# Antibody Fv against a Flavobacterium immunoglobulin-domain protein

## The target and its site

The target was an immunoglobulin domain-containing protein from an unclassified Flavobacterium, and the sequence used may be only one domain of it. Immunoglobulin domains are compact folds built from two packed β-sheets.

Target sequence: SPQARTDTVNTITSAIGGSTTLTMYEDGRFTPDETFQWYKNNFIILGATSRQYMLTNLKASDSGVYTCKAYHTTNPDMSPLVLEREPLTLNVINCTPIVGTIIVVR

The binder was an antibody Fv, a heavy and a light variable domain. Residues are numbered straight along each chain, not by an antibody scheme.

Starting design, heavy chain then light chain: VH: EVQLVESGGGLVQPGGSLRLSCAASGFTSSRVSIHWVRQAPGKGLEWIGEIRPGVELTNVHEKFKDRFTISVDKAKNSAYLQMNSLRAEDTAVYYCTRSPPGFWNFVMLDVWGQGTLVTVSS VL: DIQLTQSPSSLSASVGDRVTITCRASESDSESINENLQWYQQKPGKAPKLLIYAASSLQSGVPSRFSGSGSGTDFTLTISSLQPEDFATYYCQQLDYSLTFGQGTKLEIK

Modelled complex:
Amino acid sequence: SPQARTDTVNTITSAIGGSTTLTMYEDGRFTPDETFQWYKNNFIILGATSRQYMLTNLKASDSGVYTCKAYHTTNPDMSPLVLEREPLTLNVINCTPIVGTIIVVR
Amino acid sequence: EVQLVESGGGLVQPGGSLRLSCAASGFTSSRVSIHWVRQAPGKGLEWIGEIRPGVELTNVHEKFKDRFTISVDKAKNSAYLQMNSLRAEDTAVYYCTRSPPGFWNFVMLDVWGQGTLVTVSS
Amino acid sequence: DIQLTQSPSSLSASVGDRVTITCRASESDSESINENLQWYQQKPGKAPKLLIYAASSLQSGVPSRFSGSGSGTDFTLTISSLQPEDFATYYCQQLDYSLTFGQGTKLEIK
Repeated sequence: SPQARTDTVNTITSAIGGSTTLTMYEDGRFTPDETFQWYKNNFIILGATSRQYMLTNLKASDSGVYTCKAYHTTNPDMSPLVLEREPLTLNVINCTPIVGTIIVVR
Repeated sequence: EVQLVESGGGLVQPGGSLRLSCAASGFTSSRVSIHWVRQAPGKGLEWIGEIRPGVELTNVHEKFKDRFTISVDKAKNSAYLQMNSLRAEDTAVYYCTRSPPGFWNFVMLDVWGQGTLVTVSS
Repeated sequence: DIQLTQSPSSLSASVGDRVTITCRASESDSESINENLQWYQQKPGKAPKLLIYAASSLQSGVPSRFSGSGSGTDFTLTISSLQPEDFATYYCQQLDYSLTFGQGTKLEIK
């Protein structure tokens, strides 16, 4: 298997109406022959085929568990090598951020 | 020259099956997605589903997933739409079309085939 | 699912006219940018042809009289000086969990 990479951000908490970016390969190192696919709660996110997936104008319904698979596709005679990101939990909450702190509003 | 050519359309009875072919030339399919879109006579465009041949992923709209299957033959650089349990409302021109890899949250269908007509009639 | 409503459903115009077609999206869950909308032209008996992607980017080979604008839920396609070859049906397209097309706008010669 390929050398495992450690992506460390596995939970993101964001406010409704805010923005966030989900990232595979946080160190920014990847080869040009890689392509990607993001999933939410095990469902494919159509068109989300880049290393980063940006969400804007966040709604509570954007909360979920996101995964991403990276594929090396330079050898058409072989199945692509696949590396899967550790799952990333996105919590979109109704809160008013204070500097350095997010206050959860239920 | 980048080109997609559909074939396999024709007349079929209700309840029947048909397999459409989409032959690709002039590009490598490893980084693109191939989509099937249909258009009933006098009506608008309706997305059926996609396949990403380089990563062997398919995604078929829930409306069709119990009757339609999308597949690829990499050796022939071709995609297929298998349609089963056909109904009169499946009568349409069926297009294959391509989306390149690229922009965040985009599917842009930049190359289209000429279409193949499927008629479902007794 | 997202729904795309185009206005008008049809229109008649003369060569040389400035034409504007709108596409309004129902609410979508999230988008990375306000520019996730494509425009296509379809002539009778032909496959659709991509004109505009990412709301405002002109596809290669498309004449500069075509332009797109808009953000959020409201988008427009403009033809600045209508030509005889522009009489066609125009579709907008966006994605959510599936790929959705508007119902189409038929542009006819007056």

The site combined strands and loops of the target. Its strands offered Thr35, Phe36, Gln37, Gln52, Tyr53 and Tyr71, while a loop running from Phe43 to Ser50 included the hydrophobic residues Ile44 and Leu46. A short helical stretch with Asp62 lay at the edge facing the light chain. The site was therefore partly greasy and partly polar, with exposed backbone available for hydrogen bonds.

Every structure and every binding outcome in this document is a computed prediction, not a measured value. In each round, mutations were made in the parent sequence, meaning the best design up to that point.

## Round 1: isoleucine in place of heavy Arg52

Arg52 sat in CDR-H2 of the heavy chain, and this mutation put isoleucine there. The variant ranked lower than the parent sequence, which stayed unchanged. In the parent, the arginine side chain hydrogen-bonded to the target's Thr35 and Gln37 and to the backbone of Phe36, and it also lay against Thr49. Isoleucine could not be placed with confidence. The likely reason is that its hydrocarbon side chain cannot form hydrogen bonds.

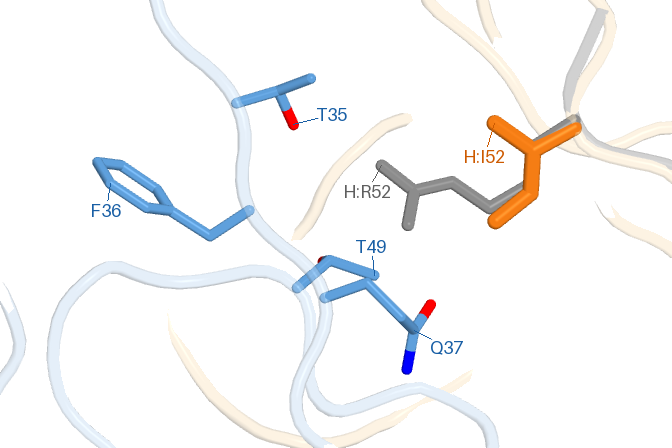
Isoleucine in place of heavy Arg52, laid onto the parent's pose, with the old side chain in gray, the new one in orange and target residues Thr35, Phe36, Gln37 and Thr49 in blue. Dashes in these pictures mark polar contacts in a single prediction; the text follows the consensus of the predictions, so the two can differ.

## Round 2: proline in place of light Leu95

Leu95 belonged to CDR-L3 of the light chain, where proline replaced it. The predicted effect was negative, so the leucine was kept. It had rested against the target's Leu46, one hydrophobic side chain on another. The model gave no reliable position for proline. Proline is smaller and more rigid, which probably made it a poorer partner for Leu46.

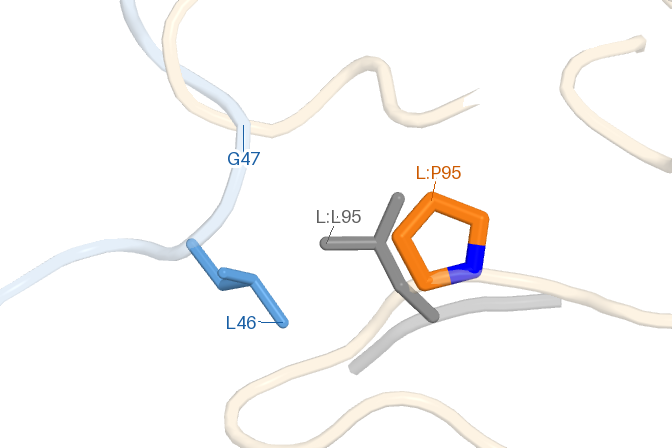
Proline in place of light Leu95, laid onto the parent's pose, beside target residues Leu46 and Gly47.

## Round 3: aspartate in place of heavy Trp104

Trp104 was in CDR-H3 of the heavy chain, and this mutation exchanged it for aspartate. The variant came out ahead in the prediction and became the new parent sequence. The tryptophan had lain against the target's Ser50, whereas the aspartate made no lasting contact with the target. The contacts alone do not explain the gain. One possibility is that a large aromatic ring was poorly suited to a small, polar neighbor, so that little was lost with it.

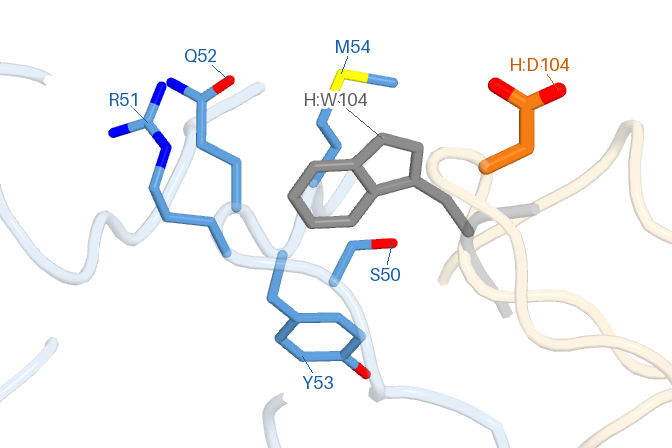
Aspartate in place of heavy Trp104, near target residues Ser50, Arg51, Gln52, Tyr53 and Met54.

## Round 4: tryptophan in place of heavy Asn105, proline in place of heavy Phe106

Two neighboring CDR-H3 residues of the heavy chain changed together: Asn105 to tryptophan and Phe106 to proline. The pair ranked far lower, and neither mutation was carried forward. Asn105 had hydrogen-bonded through its side chain to the backbone of the target's Gln52 and rested on Tyr53, while Phe106 only grazed Gly47. Neither new residue had a dependable placement. Losing asparagine's polar group may have contributed, but the two mutations were not tested separately, so the blame cannot be divided.

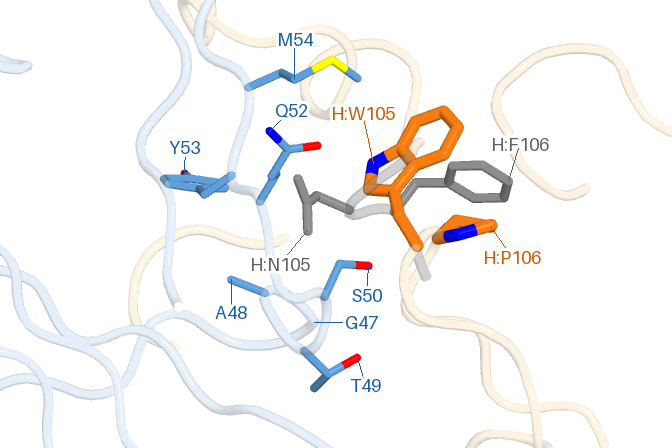
Tryptophan in place of heavy Asn105 and proline in place of heavy Phe106, near target residues Gly47 to Ser50 and Gln52 to Met54.

## Round 5: phenylalanine in place of light Leu95

This round returned to Leu95 in CDR-L3 of the light chain, now with phenylalanine. The variant was expected to be a much weaker binder, and the leucine stayed. The contact at stake was again the one with the target's Leu46, and phenylalanine had no trustworthy pose. Since phenylalanine is also hydrophobic, greasiness alone was evidently not enough. Its larger, flat ring may simply have fitted less well than leucine.

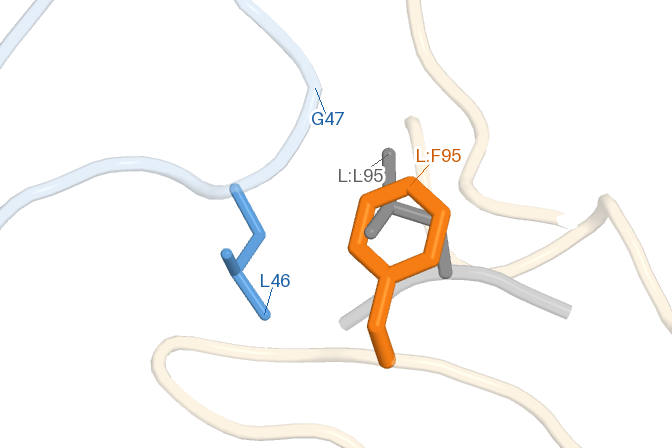
Phenylalanine in place of light Leu95, beside target residues Leu46 and Gly47.

## Round 6: aspartate in place of heavy Asn59

Asn59 sat in CDR-H2 of the heavy chain, and aspartate took its place. The prediction barely separated the variant from the parent sequence, which was retained. Both asparagine and aspartate lay against the target's Ile44. The two side chains are nearly the same size, which probably explains why the contact survived, and the added negative charge had no clear predicted cost.

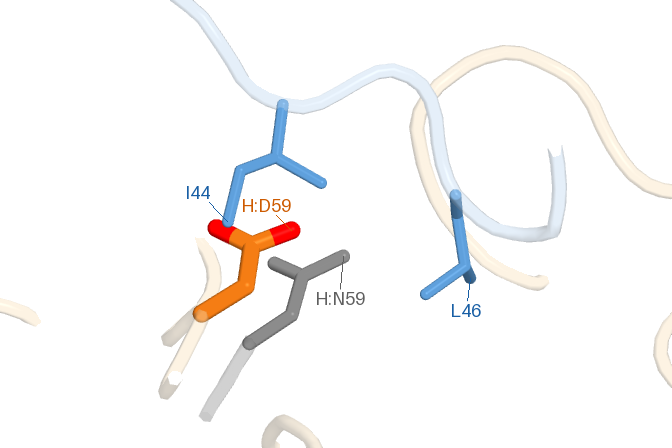
Aspartate in place of heavy Asn59, near target residues Ile44 and Leu46.

## Round 7: aspartate in place of heavy Arg52

Arg52 in CDR-H2 of the heavy chain was mutated again, this time to aspartate. It fell far behind in the prediction, and the arginine remained. At risk were the hydrogen bonds to the target's Thr35, Gln37 and Phe36 backbone, along with the contact with Thr49. No confident placement emerged for aspartate. It can form hydrogen bonds, but it is much shorter than arginine and carries the opposite charge, so it was probably unable to replace that network.

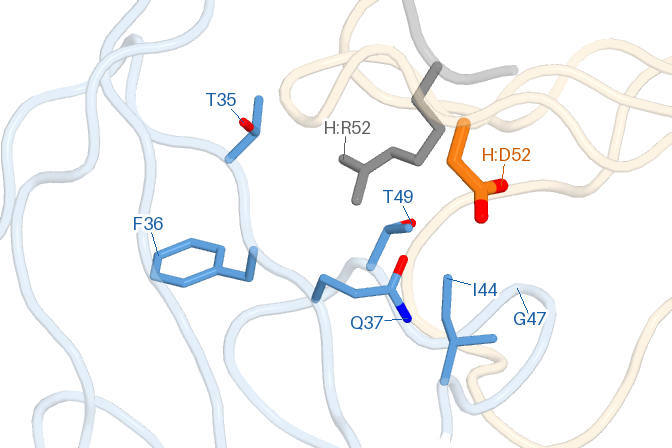
Aspartate in place of heavy Arg52, near target residues Thr35, Phe36, Gln37, Ile44, Gly47 and Thr49.

## Round 8: methionine in place of heavy Leu57

Leu57, another CDR-H2 residue of the heavy chain, was exchanged for methionine. The variant ranked lower, and the parent sequence kept its leucine. That leucine had rested against the target's Gln37 and Tyr71, while methionine's position was uncertain. Both residues are hydrophobic, so the difference may lie in shape: methionine is unbranched and more flexible than leucine.

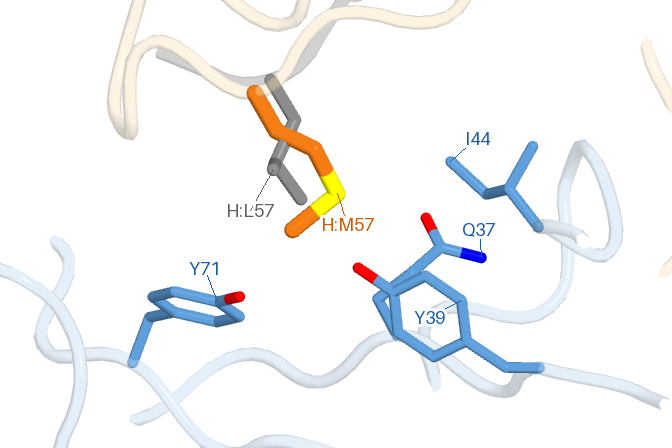
Methionine in place of heavy Leu57, near target residues Gln37, Tyr39, Ile44 and Tyr71.

## Round 9: threonine in place of heavy Val55

Val55 was also in CDR-H2 of the heavy chain, and here threonine replaced it. The predicted effect was strongly negative, so valine was kept. It had lain against the target's Tyr71, and the model could not place threonine reliably. The two side chains are similar in size, but threonine has a hydroxyl where valine has a methyl. That added polarity was probably unwelcome against Tyr71.

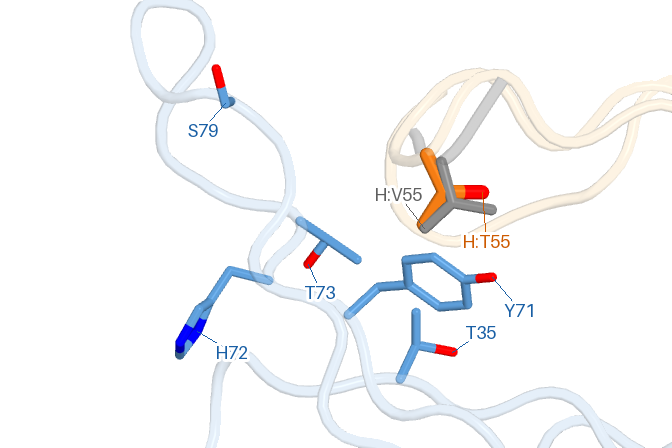
Threonine in place of heavy Val55, near target residues Thr35, Tyr71, His72, Thr73 and Ser79.

## Round 10: threonine in place of heavy Arg52

Threonine was placed at Arg52, in CDR-H2 of the heavy chain. The variant was expected to be a far weaker binder, and the arginine stayed in the parent sequence. Its hydrogen bonds to the target's Thr35, Gln37 and Phe36 backbone, and its contact with Thr49, had no confident replacement. Threonine has a hydroxyl but is short and uncharged, so it probably lacked the reach to make the same set of contacts.

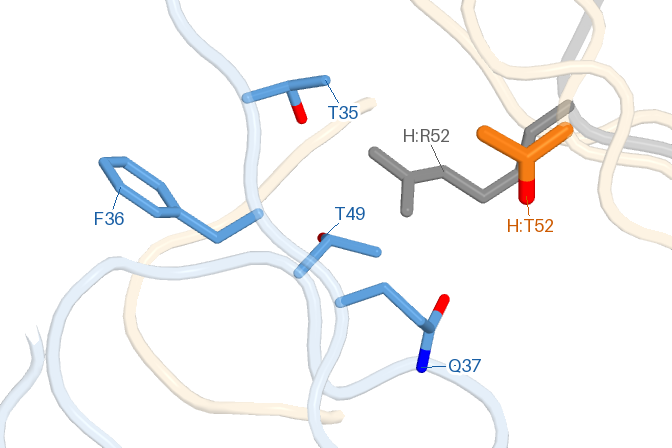
Threonine in place of heavy Arg52, near target residues Thr35, Phe36, Gln37 and Thr49.

## Round 11: lysine in place of heavy Glu50

Glu50, at the start of CDR-H2 in the heavy chain, was changed to lysine. This variant ranked far lower, and the glutamate was retained. Glu50 had rested against the target's Leu46, and lysine was given no dependable pose. The mutation reversed the charge and lengthened the side chain, either of which might have disturbed the contact. The model does not show which mattered.

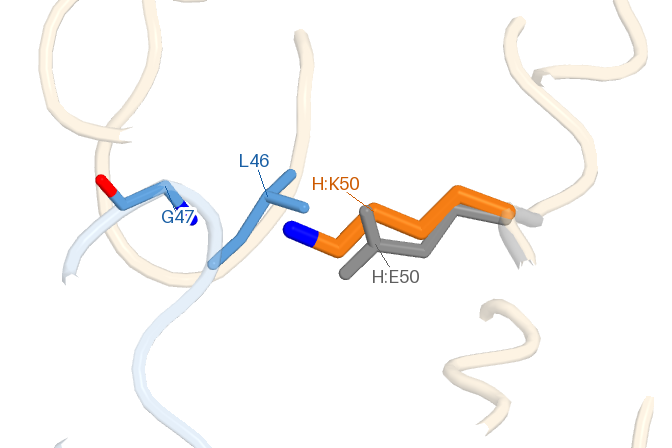
Lysine in place of heavy Glu50, laid onto the parent's pose, beside target residues Leu46 and Gly47.

## Round 12: isoleucine in place of heavy Val55

Val55 in CDR-H2 of the heavy chain was mutated once more, now to isoleucine. The variant was expected to be a stronger binder and became the parent sequence, alongside the earlier Asp104. Like valine, isoleucine lay against the target's Tyr71. It is slightly larger and just as nonpolar, so it probably offered more hydrophobic surface there. Nearby, heavy Leu57 shifted its contact from Tyr71 to Ile44, and light Ser28 gained a hydrogen bond to the target's Asn57.

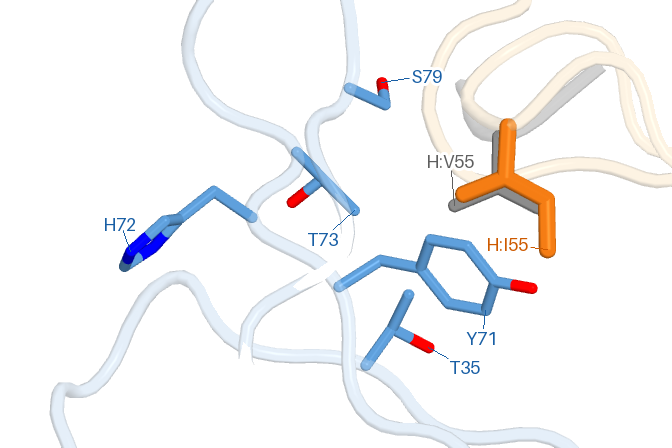
Isoleucine in place of heavy Val55, near target residues Thr35, Tyr71, His72, Thr73 and Ser79.

## Round 13: threonine in place of heavy Arg52, lysine in place of light Ser30

This round joined threonine at heavy Arg52, in CDR-H2, with lysine at light Ser30, in CDR-L1. The pair fell far behind in the prediction, and both original residues were kept. Arg52 had its familiar contacts with the target's Thr35, Phe36, Gln37 and Thr49, and Ser30 hydrogen-bonded to Asp62. Neither replacement was placed confidently. Threonine at position 52 had already ranked far lower alone, so it may account for much of the loss. The effect of the lysine remained unknown.

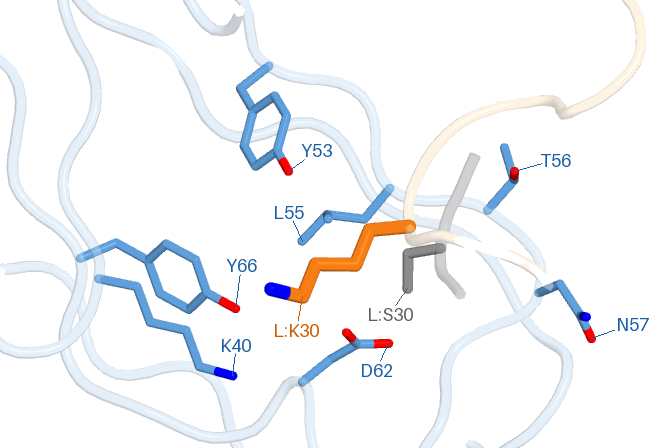
Lysine in place of light Ser30, near target residues Lys40, Tyr53, Leu55, Thr56, Asn57, Asp62 and Tyr66.

## Round 14: proline in place of heavy Asp104

Asp104, in CDR-H3 of the heavy chain, was replaced by proline. The two versions ranked about level, and the aspartate stayed. By this round the parent's model showed Asp104 touching and hydrogen-bonding to the target's Ser50, and proline held no stable contact. Hydrogen bonds from heavy Asn105 to Gly47 and from light Ser28 to Asn57 also disappeared, as did light Tyr97's contact with Lys40. The contacts do not explain why so many losses had so little predicted effect. Perhaps the aspartate's own bond contributed little.

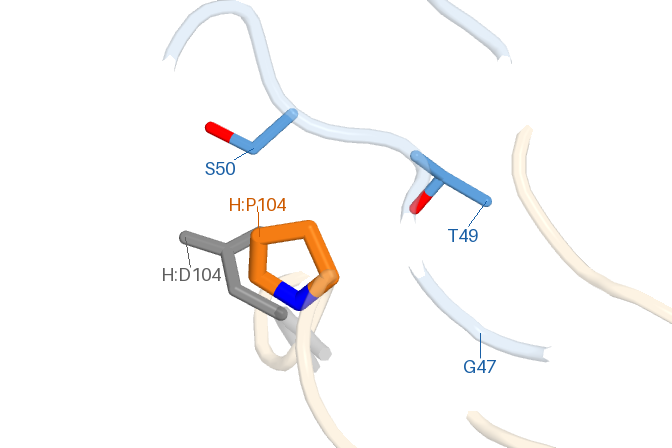
Proline in place of heavy Asp104, near target residues Gly47, Thr49 and Ser50.

## Round 15: aspartate in place of light Glu27

Glu27 was in CDR-L1 of the light chain, and aspartate replaced it. The variant was predicted to bind about as well as the parent sequence, which did not change. Each acid made only slight contact with the target's Lys59. They share a negative charge and differ by one carbon in length, which fits the small effect. Around them, light Ser32 gained a hydrogen bond to Asp62, while light Ser28 and Ser30 lost theirs to Asn57 and Asp62, and light Ile33 left Met54.

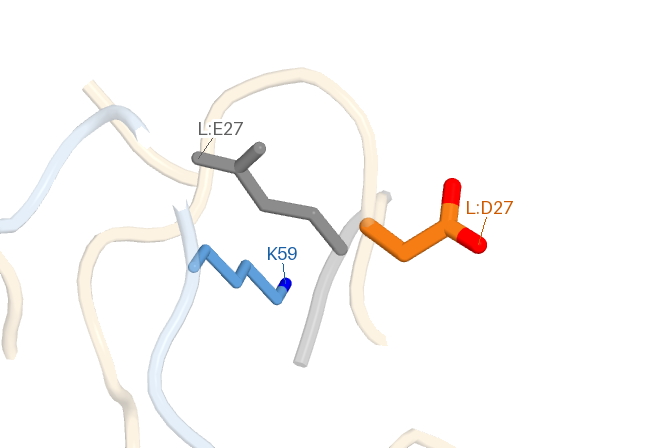
Aspartate in place of light Glu27, near target residue Lys59.

## Round 16: arginine in place of light Glu31, asparagine in place of light Ile33

Two CDR-L1 residues of the light chain changed together: Glu31 to arginine and Ile33 to asparagine. The pair ranked higher, and both mutations entered the parent sequence. Glu31 had only brushed the target's Met54 and Leu55, whereas Arg31 hydrogen-bonded through its side chain to the backbone of Leu46 and lay against Tyr53. Ile33 had rested on Met54, but Asn33 made only slight contact with Thr56. Light Ser30 gained a backbone hydrogen bond to Thr56, and Ser28 lost its bond to Asn57. Arginine's length and polarity plausibly helped, but the pair was never separated.

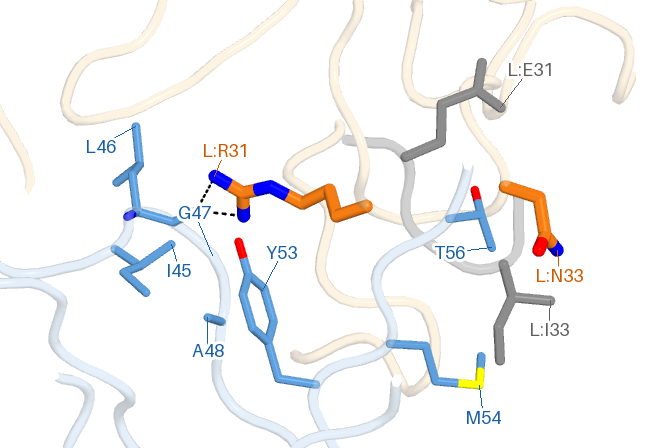
Arginine in place of light Glu31 and asparagine in place of light Ile33, near target residues Ile45 to Ala48, Tyr53, Met54 and Thr56.

## The best design

The best design overall was the parent sequence after round 16. It carried Asp104 and Ile55 in the heavy chain and Arg31 and Asn33 in the light chain, and it ranked far higher than the starting design. The model was moderately confident of its interface.

Best design, heavy chain then light chain: VH: EVQLVESGGGLVQPGGSLRLSCAASGFTSSRVSIHWVRQAPGKGLEWIGEIRPGIELTNVHEKFKDRFTISVDKAKNSAYLQMNSLRAEDTAVYYCTRSPPGFDNFVMLDVWGQGTLVTVSS VL: DIQLTQSPSSLSASVGDRVTITCRASESDSRSNNENLQWYQQKPGKAPKLLIYAASSLQSGVPSRFSGSGSGTDFTLTISSLQPEDFATYYCQQLDYSLTFGQGTKLEIK

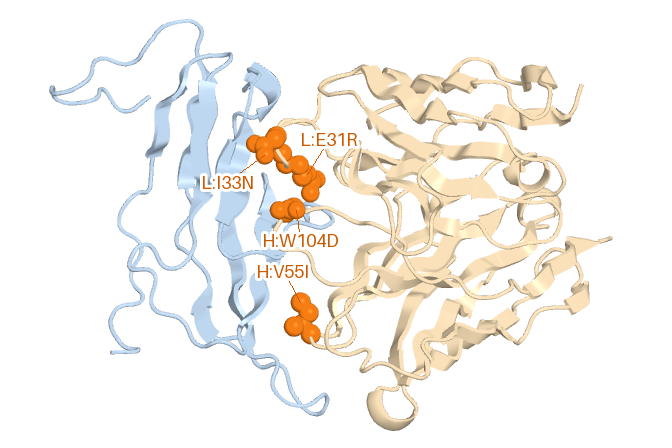
The whole complex of the best design, with the target in pale blue, the binder in pale orange and the side chains that differ from the start as orange spheres.

## What this target wants from a binder

The predictions favor a heavy-chain CDR-H2 that combines one long polar anchor with well-shaped hydrophobic contacts. Position 52 calls for arginine, which reaches Thr35, Phe36 and Gln37 of the target; isoleucine, aspartate and threonine all ranked lower. Position 55, against Tyr71, favors a branched, nonpolar side chain, with isoleucine ahead of valine and threonine far behind. Leucine was preferred to methionine at position 57, and glutamate to lysine at position 50. Position 59 accepted asparagine or aspartate about equally well.

In CDR-H3, the predictions favor avoiding tryptophan at position 104, where aspartate ranked higher and proline about matched aspartate. Asn105 is best kept for its side-chain hydrogen bonds to the target's backbone, though the evidence comes only from a double mutation.

In the light chain, leucine at position 95 suits the target's Leu46 better than proline or phenylalanine. Position 27 tolerated either acid. Arginine at 31 with asparagine at 33 is favored as a pair, with arginine's new contacts suggesting, but not proving, that it matters more. Ser30 makes several hydrogen bonds in the best design and seems worth keeping, although lysine there was never tried alone.

Overall, the predictions favor matching hydrophobic shape at Leu46 and Tyr71, and using long or well-placed polar side chains where the target exposes its backbone.